# Designing a minibinder against a GTP pyrophosphokinase from *Roseibacillus persicicus*

Target (the sequence may be one domain of the protein): MNEMEREALVKLAEEIATKAHDGQFRRGGIIPYIEHPRAVVERVAGDHEAEVVAWLHDVIEDTSESAESLIEAGVPEYLVAEVVLLTKTREAVYDQYLERIAASPIACRVKIADMLSNLADHPTRKQIRKYARGLLRLTRDSS

Starting binder, 71 residues: DDNDDDLSDEELIEALKEILKSVLEYFNSGGGDGEKVIDDVIDVLYRVMKAFPGDEDSFTEDDIRRFFARR

Every structure and every effect on binding described here was computed, not measured.

## 1. S29E

The first change replaced Ser29, at the end of the binder's helix 1, with glutamate. The serine made only slight contact with the target's Ser142. S29E was predicted to be unfavorable for binding, so the template stayed as it was. The model did not place the glutamate reliably. It is larger than serine and charged, which may suit this spot poorly, but so light a contact explains little.

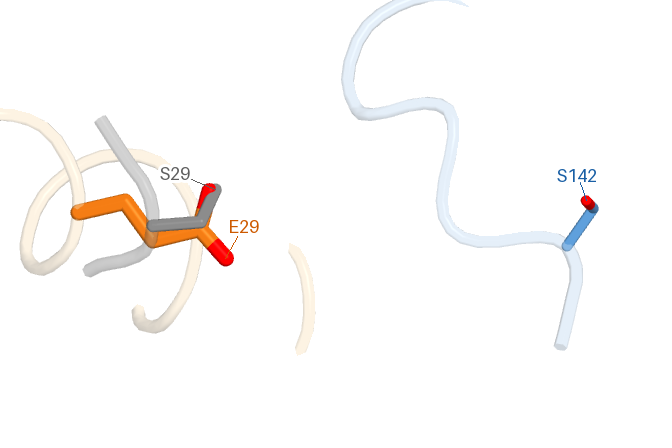
Close-up of S29E near target Ser142, with the old side chain in gray, the new one in orange and the target's residue in blue. Dashes in these pictures mark polar contacts in a single prediction; only those that persist from model to model count as bonds in the text.

## 2. V44M

Val44, on the binder's helix 2, sat against the target's Leu116, Leu119 and Ala120. This change made it methionine. What V44M was predicted to produce, where the target is concerned, was weaker binding, and the template was kept. No dependable placement emerged for the methionine. Its longer, more flexible side chain probably fits this nonpolar patch less well than compact valine.

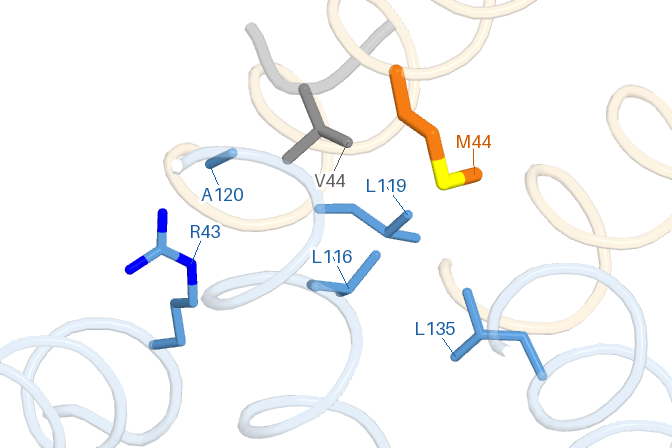
Close-up of V44M with target residues Arg43, Leu116, Leu119, Ala120 and Leu135.

## 3. F52Y

Phe52, in the loop after the binder's helix 2, lay against the target's Arg125 and Ile128. Tyrosine keeps the ring and adds a hydroxyl. In the F52Y mutant, the interaction with the target was predicted to be weakened, and the template did not change. The tyrosine's contacts could not be assigned with confidence. The likely cost was a polar group brought to a contact that is partly greasy.

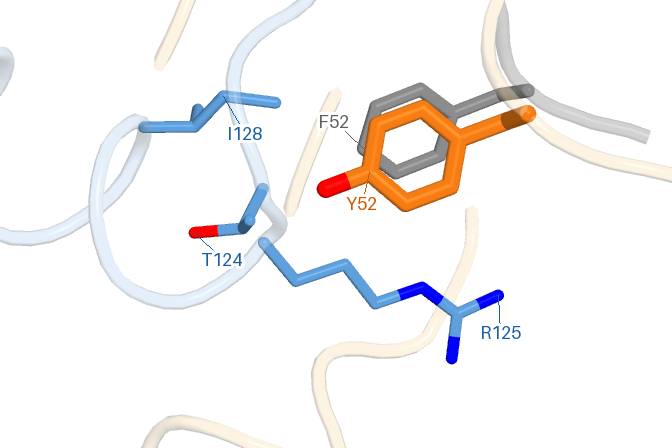
Close-up of F52Y with target residues Thr124, Arg125 and Ile128.

## 4. D9L

Asp9, near the start of the binder's helix 1, formed a salt bridge with the target's Arg125. The change put leucine there. With D9L, this binder was predicted to grip the target worse, and the template was retained. The leucine's position was uncertain, but the chemistry is simple: it carries no charge, so it cannot pair with the arginine.

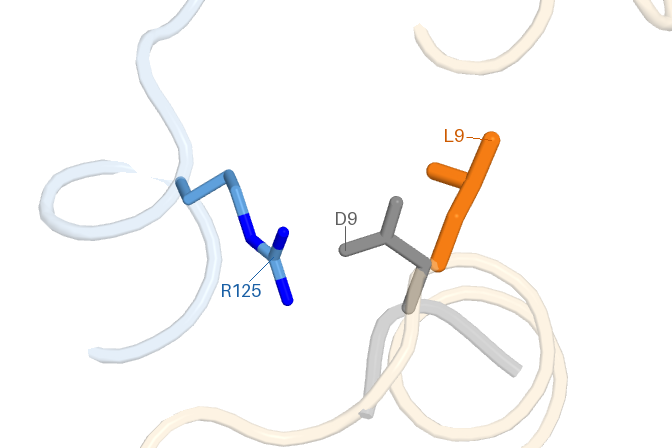
Close-up of D9L with target residue Arg125.

## 5. F27V/K36N

This mutant carried two changes. Phe27, on the binder's helix 1, packed against the target's Arg109 and Ile112; it became valine. Lys36, on helix 2, lightly touched the target's Glu42; it became asparagine. F27V/K36N was predicted to be unfavorable for binding, leaving the template in place. Neither new side chain was placed reliably. Valine offers much less surface than phenylalanine, which may have contributed, but the pair cannot be separated.

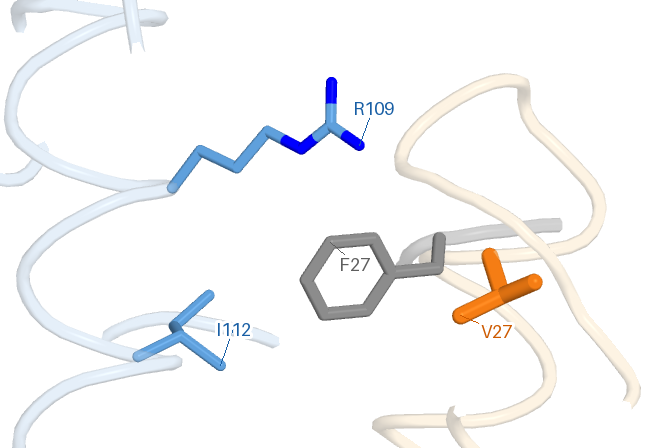
Close-up of F27V with target residues Arg109 and Ile112.

## 6. V23Y

Val23, midway along the binder's helix 1, nestled against the target's Ile112 and Leu135. Here it was replaced by tyrosine. The predicted result of V23Y, where the target is concerned, was weaker binding, so the template carried on unaltered. The model gave no trustworthy contacts for the tyrosine. A large ring with a polar hydroxyl was probably a poor substitute for a small nonpolar side chain.

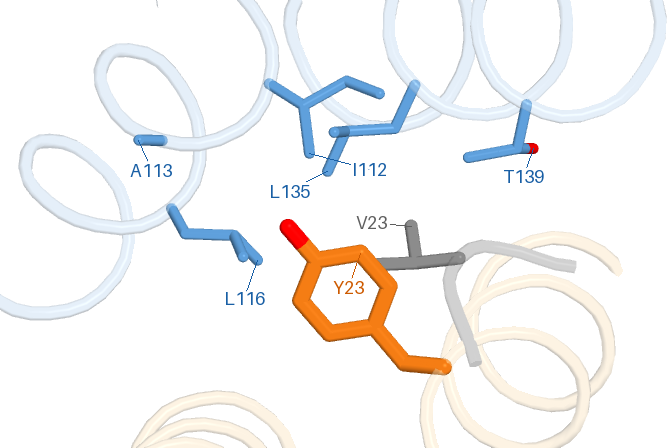
Close-up of V23Y with target residues Ile112, Ala113, Leu116, Leu135 and Thr139.

## 7. L12K/R47N

Leu12, on the binder's helix 1, rested on the target's Arg129 and was changed to lysine. Arg47, on helix 2, lay against the target's Ala120 and was changed to asparagine. In the L12K/R47N mutant, the interaction with the target was predicted to be weakened, and the template was not replaced. Contacts for both newcomers remained unclear. Lysine would bring a positive charge close to the positive Arg129, a plausible part of the loss, though asparagine may share the blame.

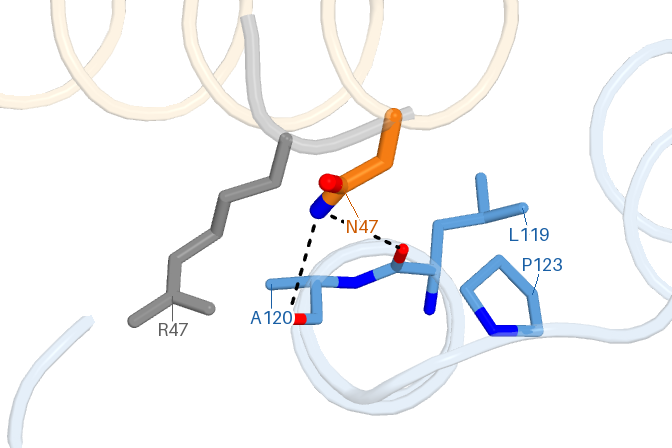
Close-up of R47N with target residues Leu119, Ala120 and Pro123.

## 8. R47A

This mutant changed Arg47 alone, replacing its long side chain, which packed on the target's Ala120, with alanine's single methyl group. With R47A, this binder was predicted to hold the target less well, so the template remained. The alanine's contacts were not resolved with confidence. The simplest inference is that alanine is too short to replace the arginine's packing.

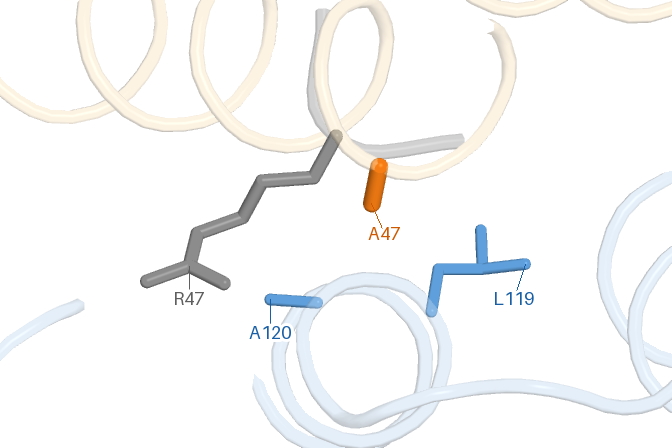
Close-up of R47A, laid onto the earlier design's pose, with target residues Leu119 and Ala120.

## 9. S22T

Ser22, on the binder's helix 1, only grazed the target's Thr139. Threonine keeps the hydroxyl and adds a methyl group. S22T was predicted to be unfavorable for binding, and the template stood. The threonine had no reliable placement, and nothing in the known contacts explains why so small a change should cost binding.

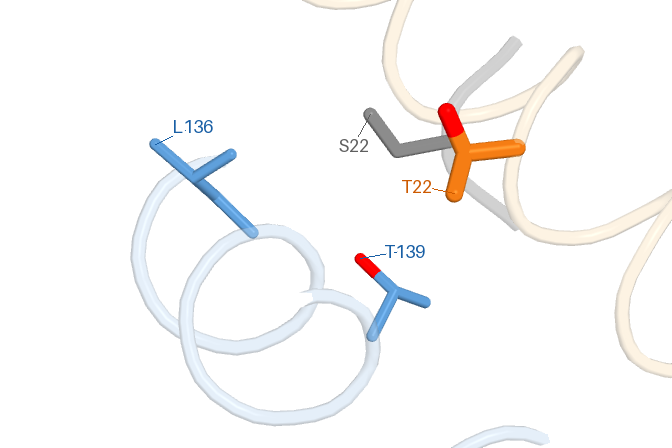
Close-up of S22T with target residues Leu136 and Thr139.

## 10. Y26I

Tyr26, on the binder's helix 1, touched the target's Cys108, Ile112, Thr139 and Ser142. The change made it isoleucine. What Y26I was predicted to produce, where the target is concerned, was tighter binding, and this mutant became the new template. Isoleucine kept only the contact with Thr139. Elsewhere, the binder's Asp9 gained a salt bridge with the target's Arg129, while Val23 lost its packing on Leu135. The smaller, wholly nonpolar side chain may suit the site better, but the contact list does not show why.

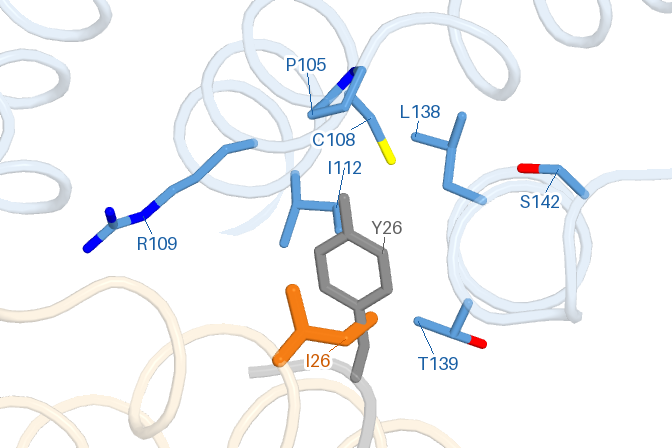
Close-up of Y26I with target residues Pro105, Cys108, Arg109, Ile112, Leu138, Thr139 and Ser142.

## 11. K36E/D40E

Both changes fell on the binder's helix 2. Lys36, lightly touching the target's Glu42, became glutamate. Asp40, which packed on the target's Arg43 and formed a salt bridge with it, also became glutamate. In the K36E/D40E mutant, the interaction with the target was predicted to be greatly weakened, so the template from the previous trial was kept. Neither glutamate could be placed confidently. Position 40 kept its charge, but position 36 swapped a positive charge for a negative one near Glu42, which may have caused repulsion.

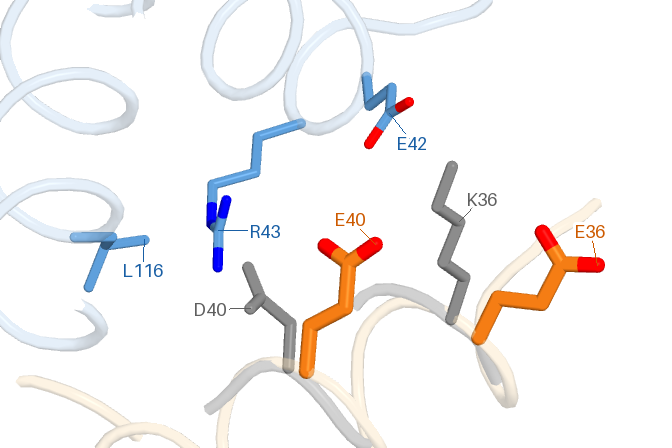
Close-up of K36E and D40E with target residues Glu42, Arg43 and Leu116.

## 12. F27L

In the template, the binder's Phe27 packed on the target's Arg109, Ile112 and Ala113. This change, made alone, put leucine there. With F27L, this binder was predicted to grip the target far better, and it became the template. Leucine stayed against Arg109 and Ile112 but left Ala113. The neighboring Ile26 gained contact with Ile112, while the binder's Ile19 let go of Ala132. Leucine, smaller than phenylalanine but longer than valine, may simply be a better size here.

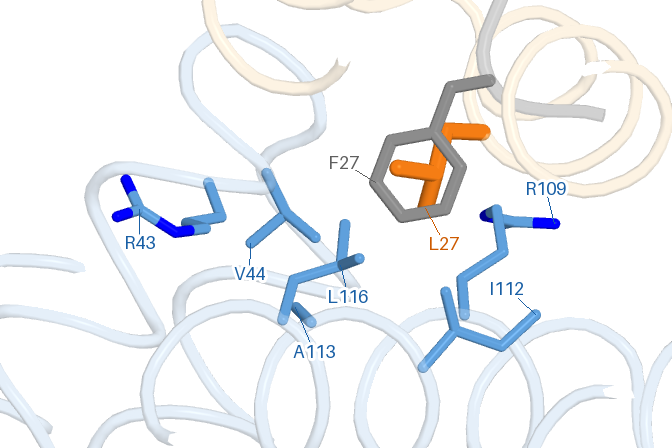
Close-up of F27L with target residues Arg43, Val44, Arg109, Ile112, Ala113 and Leu116.

## 13. I26N/F52I

Ile26 on the binder's helix 1 now met the target's Ile112, Thr139 and Ser142; it was changed to asparagine. Phe52, against the target's Arg125 and Ile128, was changed to isoleucine. I26N/F52I was predicted to be highly unfavorable for binding, and the template was untouched. The model left both new side chains uncertain. Asparagine is polar where isoleucine met Ile112, and isoleucine lacks phenylalanine's aromatic ring; either loss could matter.

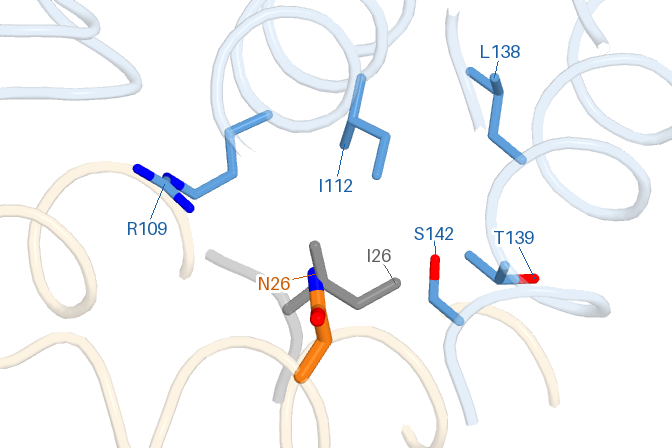
Close-up of I26N, laid onto the earlier design's pose, with target residues Arg109, Ile112, Leu138, Thr139 and Ser142.

## 14. L12W/R47N

The binder's Leu12 touched the target's Ile128 and Arg129 and was changed to tryptophan. Arg47, against the target's Ala120, was changed to asparagine. The predicted effect of L12W/R47N, where the target is concerned, was weaker binding, so the template held. Trp12 reached Arg129, Ala132 and Arg133, and the Asn47 side chain hydrogen-bonded to the backbone of Leu119 and Ala120 and packed on Pro123. Against these gains, Leu7 lost a backbone hydrogen bond to Arg129, Lys36 lost one to the backbone of Glu42, and Val44 left Leu116. Those losses may outweigh the new contacts.

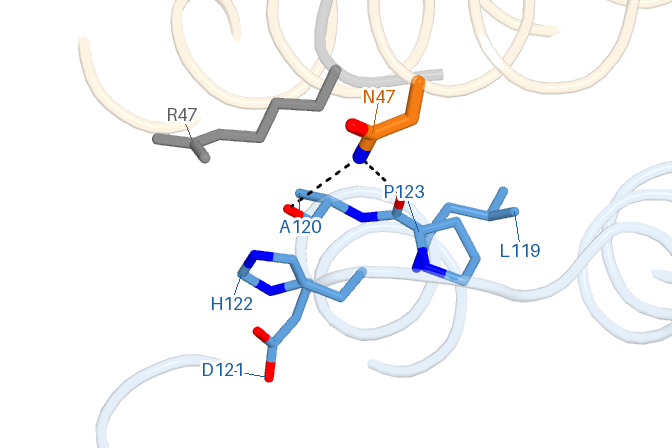
Close-up of R47N with target residues Leu119, Ala120, Asp121, His122 and Pro123.

## 15. S22K/V48A

Ser22, on the binder's helix 1, packed on the target's Thr139 and became lysine. Val48, on helix 2, packed on the target's Leu119 and Ile128 and became alanine. In the S22K/V48A mutant, the interaction with the target was predicted to be strengthened, and this became the template. Lys22 still met Thr139, while Ala48 kept only a faint touch on Ile128. Val23 regained Leu135, Leu27 exchanged Arg109 for Ala113, and Ile26 gained a backbone hydrogen bond to Arg109. Leu12 lost Ile128, and Lys36 lost its bond to the Glu42 backbone. These mixed shifts do not settle which change helped.

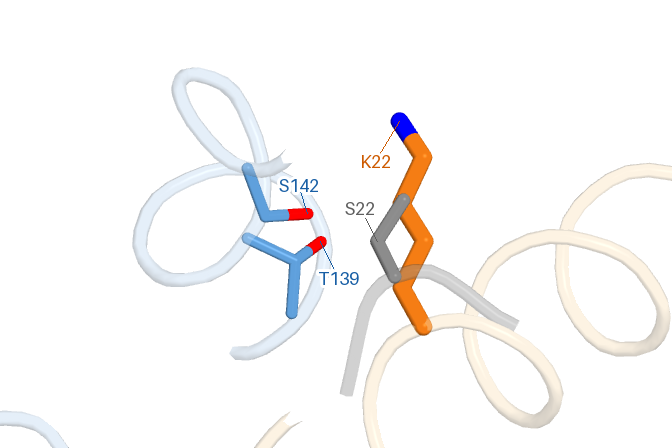
Close-up of S22K with target residues Thr139 and Ser142.

## 16. V23A/K36L

The binder's Val23 packed on the target's Ile112 and Leu135 and was changed to alanine. Lys36 packed on the target's Arg43, despite their like charges, and was changed to leucine. With V23A/K36L, this binder was predicted to grip the target far worse, and the template was retained. Ala23 only brushed Ile112 and Thr139, and Leu36 only brushed Glu42. Hydrogen bonds to Arg109 from the Ile26 backbone and the Ser29 side chain also disappeared, although Asp33 gained a backbone bond with Ala45. Alanine is probably too small to fill valine's place, but the share owed to K36L is unknown.

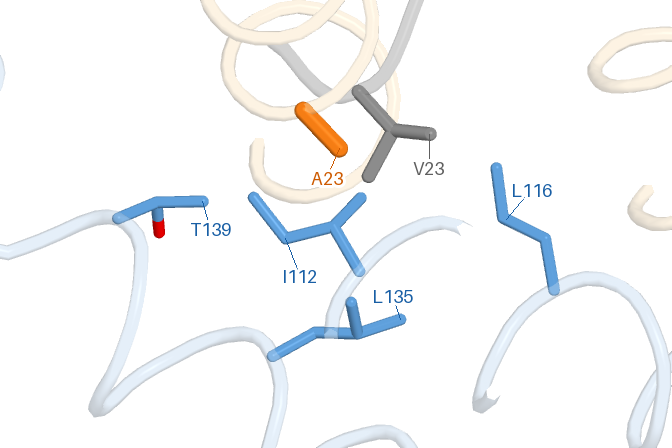
Close-up of V23A with target residues Ile112, Leu116, Leu135 and Thr139.

## The final design

The best design overall was the S22K/V48A mutant, which also carried Y26I and F27L. It was predicted to bind far better than the starting binder.

Final binder: DDNDDDLSDEELIEALKEILKKVLEILNSGGGDGEKVIDDVIDVLYRAMKAFPGDEDSFTEDDIRRFFARR

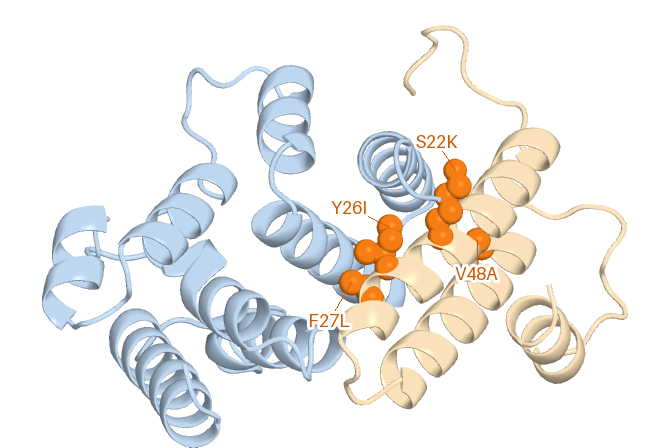
The whole final complex, with the target in pale blue, the binder in pale orange and the side chains that differ from the start as orange spheres.

## What this target wants from a binder

The predictions favor a helix 1 with a nonpolar face of well-judged size. Position 23 suits valine, which meets Ile112 and Leu135: tyrosine fared worse, as did alanine, though alanine came with another change. Position 26 favors isoleucine over tyrosine, and position 27 favors leucine over phenylalanine. Leucine at position 12 outlasted lysine and tryptophan, but both were tried alongside R47N.

Charge matters at the edges. Asp9 should stay acidic to pair with Arg125 and Arg129, and Asp40 appears well matched to Arg43, although its only replacement was tested together with K36E. Lys36 is best left alone for now, since every replacement came in a losing pair.

On helix 2, valine at position 44 is favored over methionine against Leu119 and Ala120, and arginine at position 47 over alanine. In the loop beyond, phenylalanine at position 52 is favored over tyrosine beside Arg125 and Ile128. Position 22 is less clear: threonine did worse than serine, while lysine was part of a winning pair with V48A.

The changes to avoid are those that remove a charge facing an arginine, put polar groups into the nonpolar patches, or misjudge side-chain size. More contacts did not always mean a better prediction, so a contact list is best treated as a clue, not a verdict.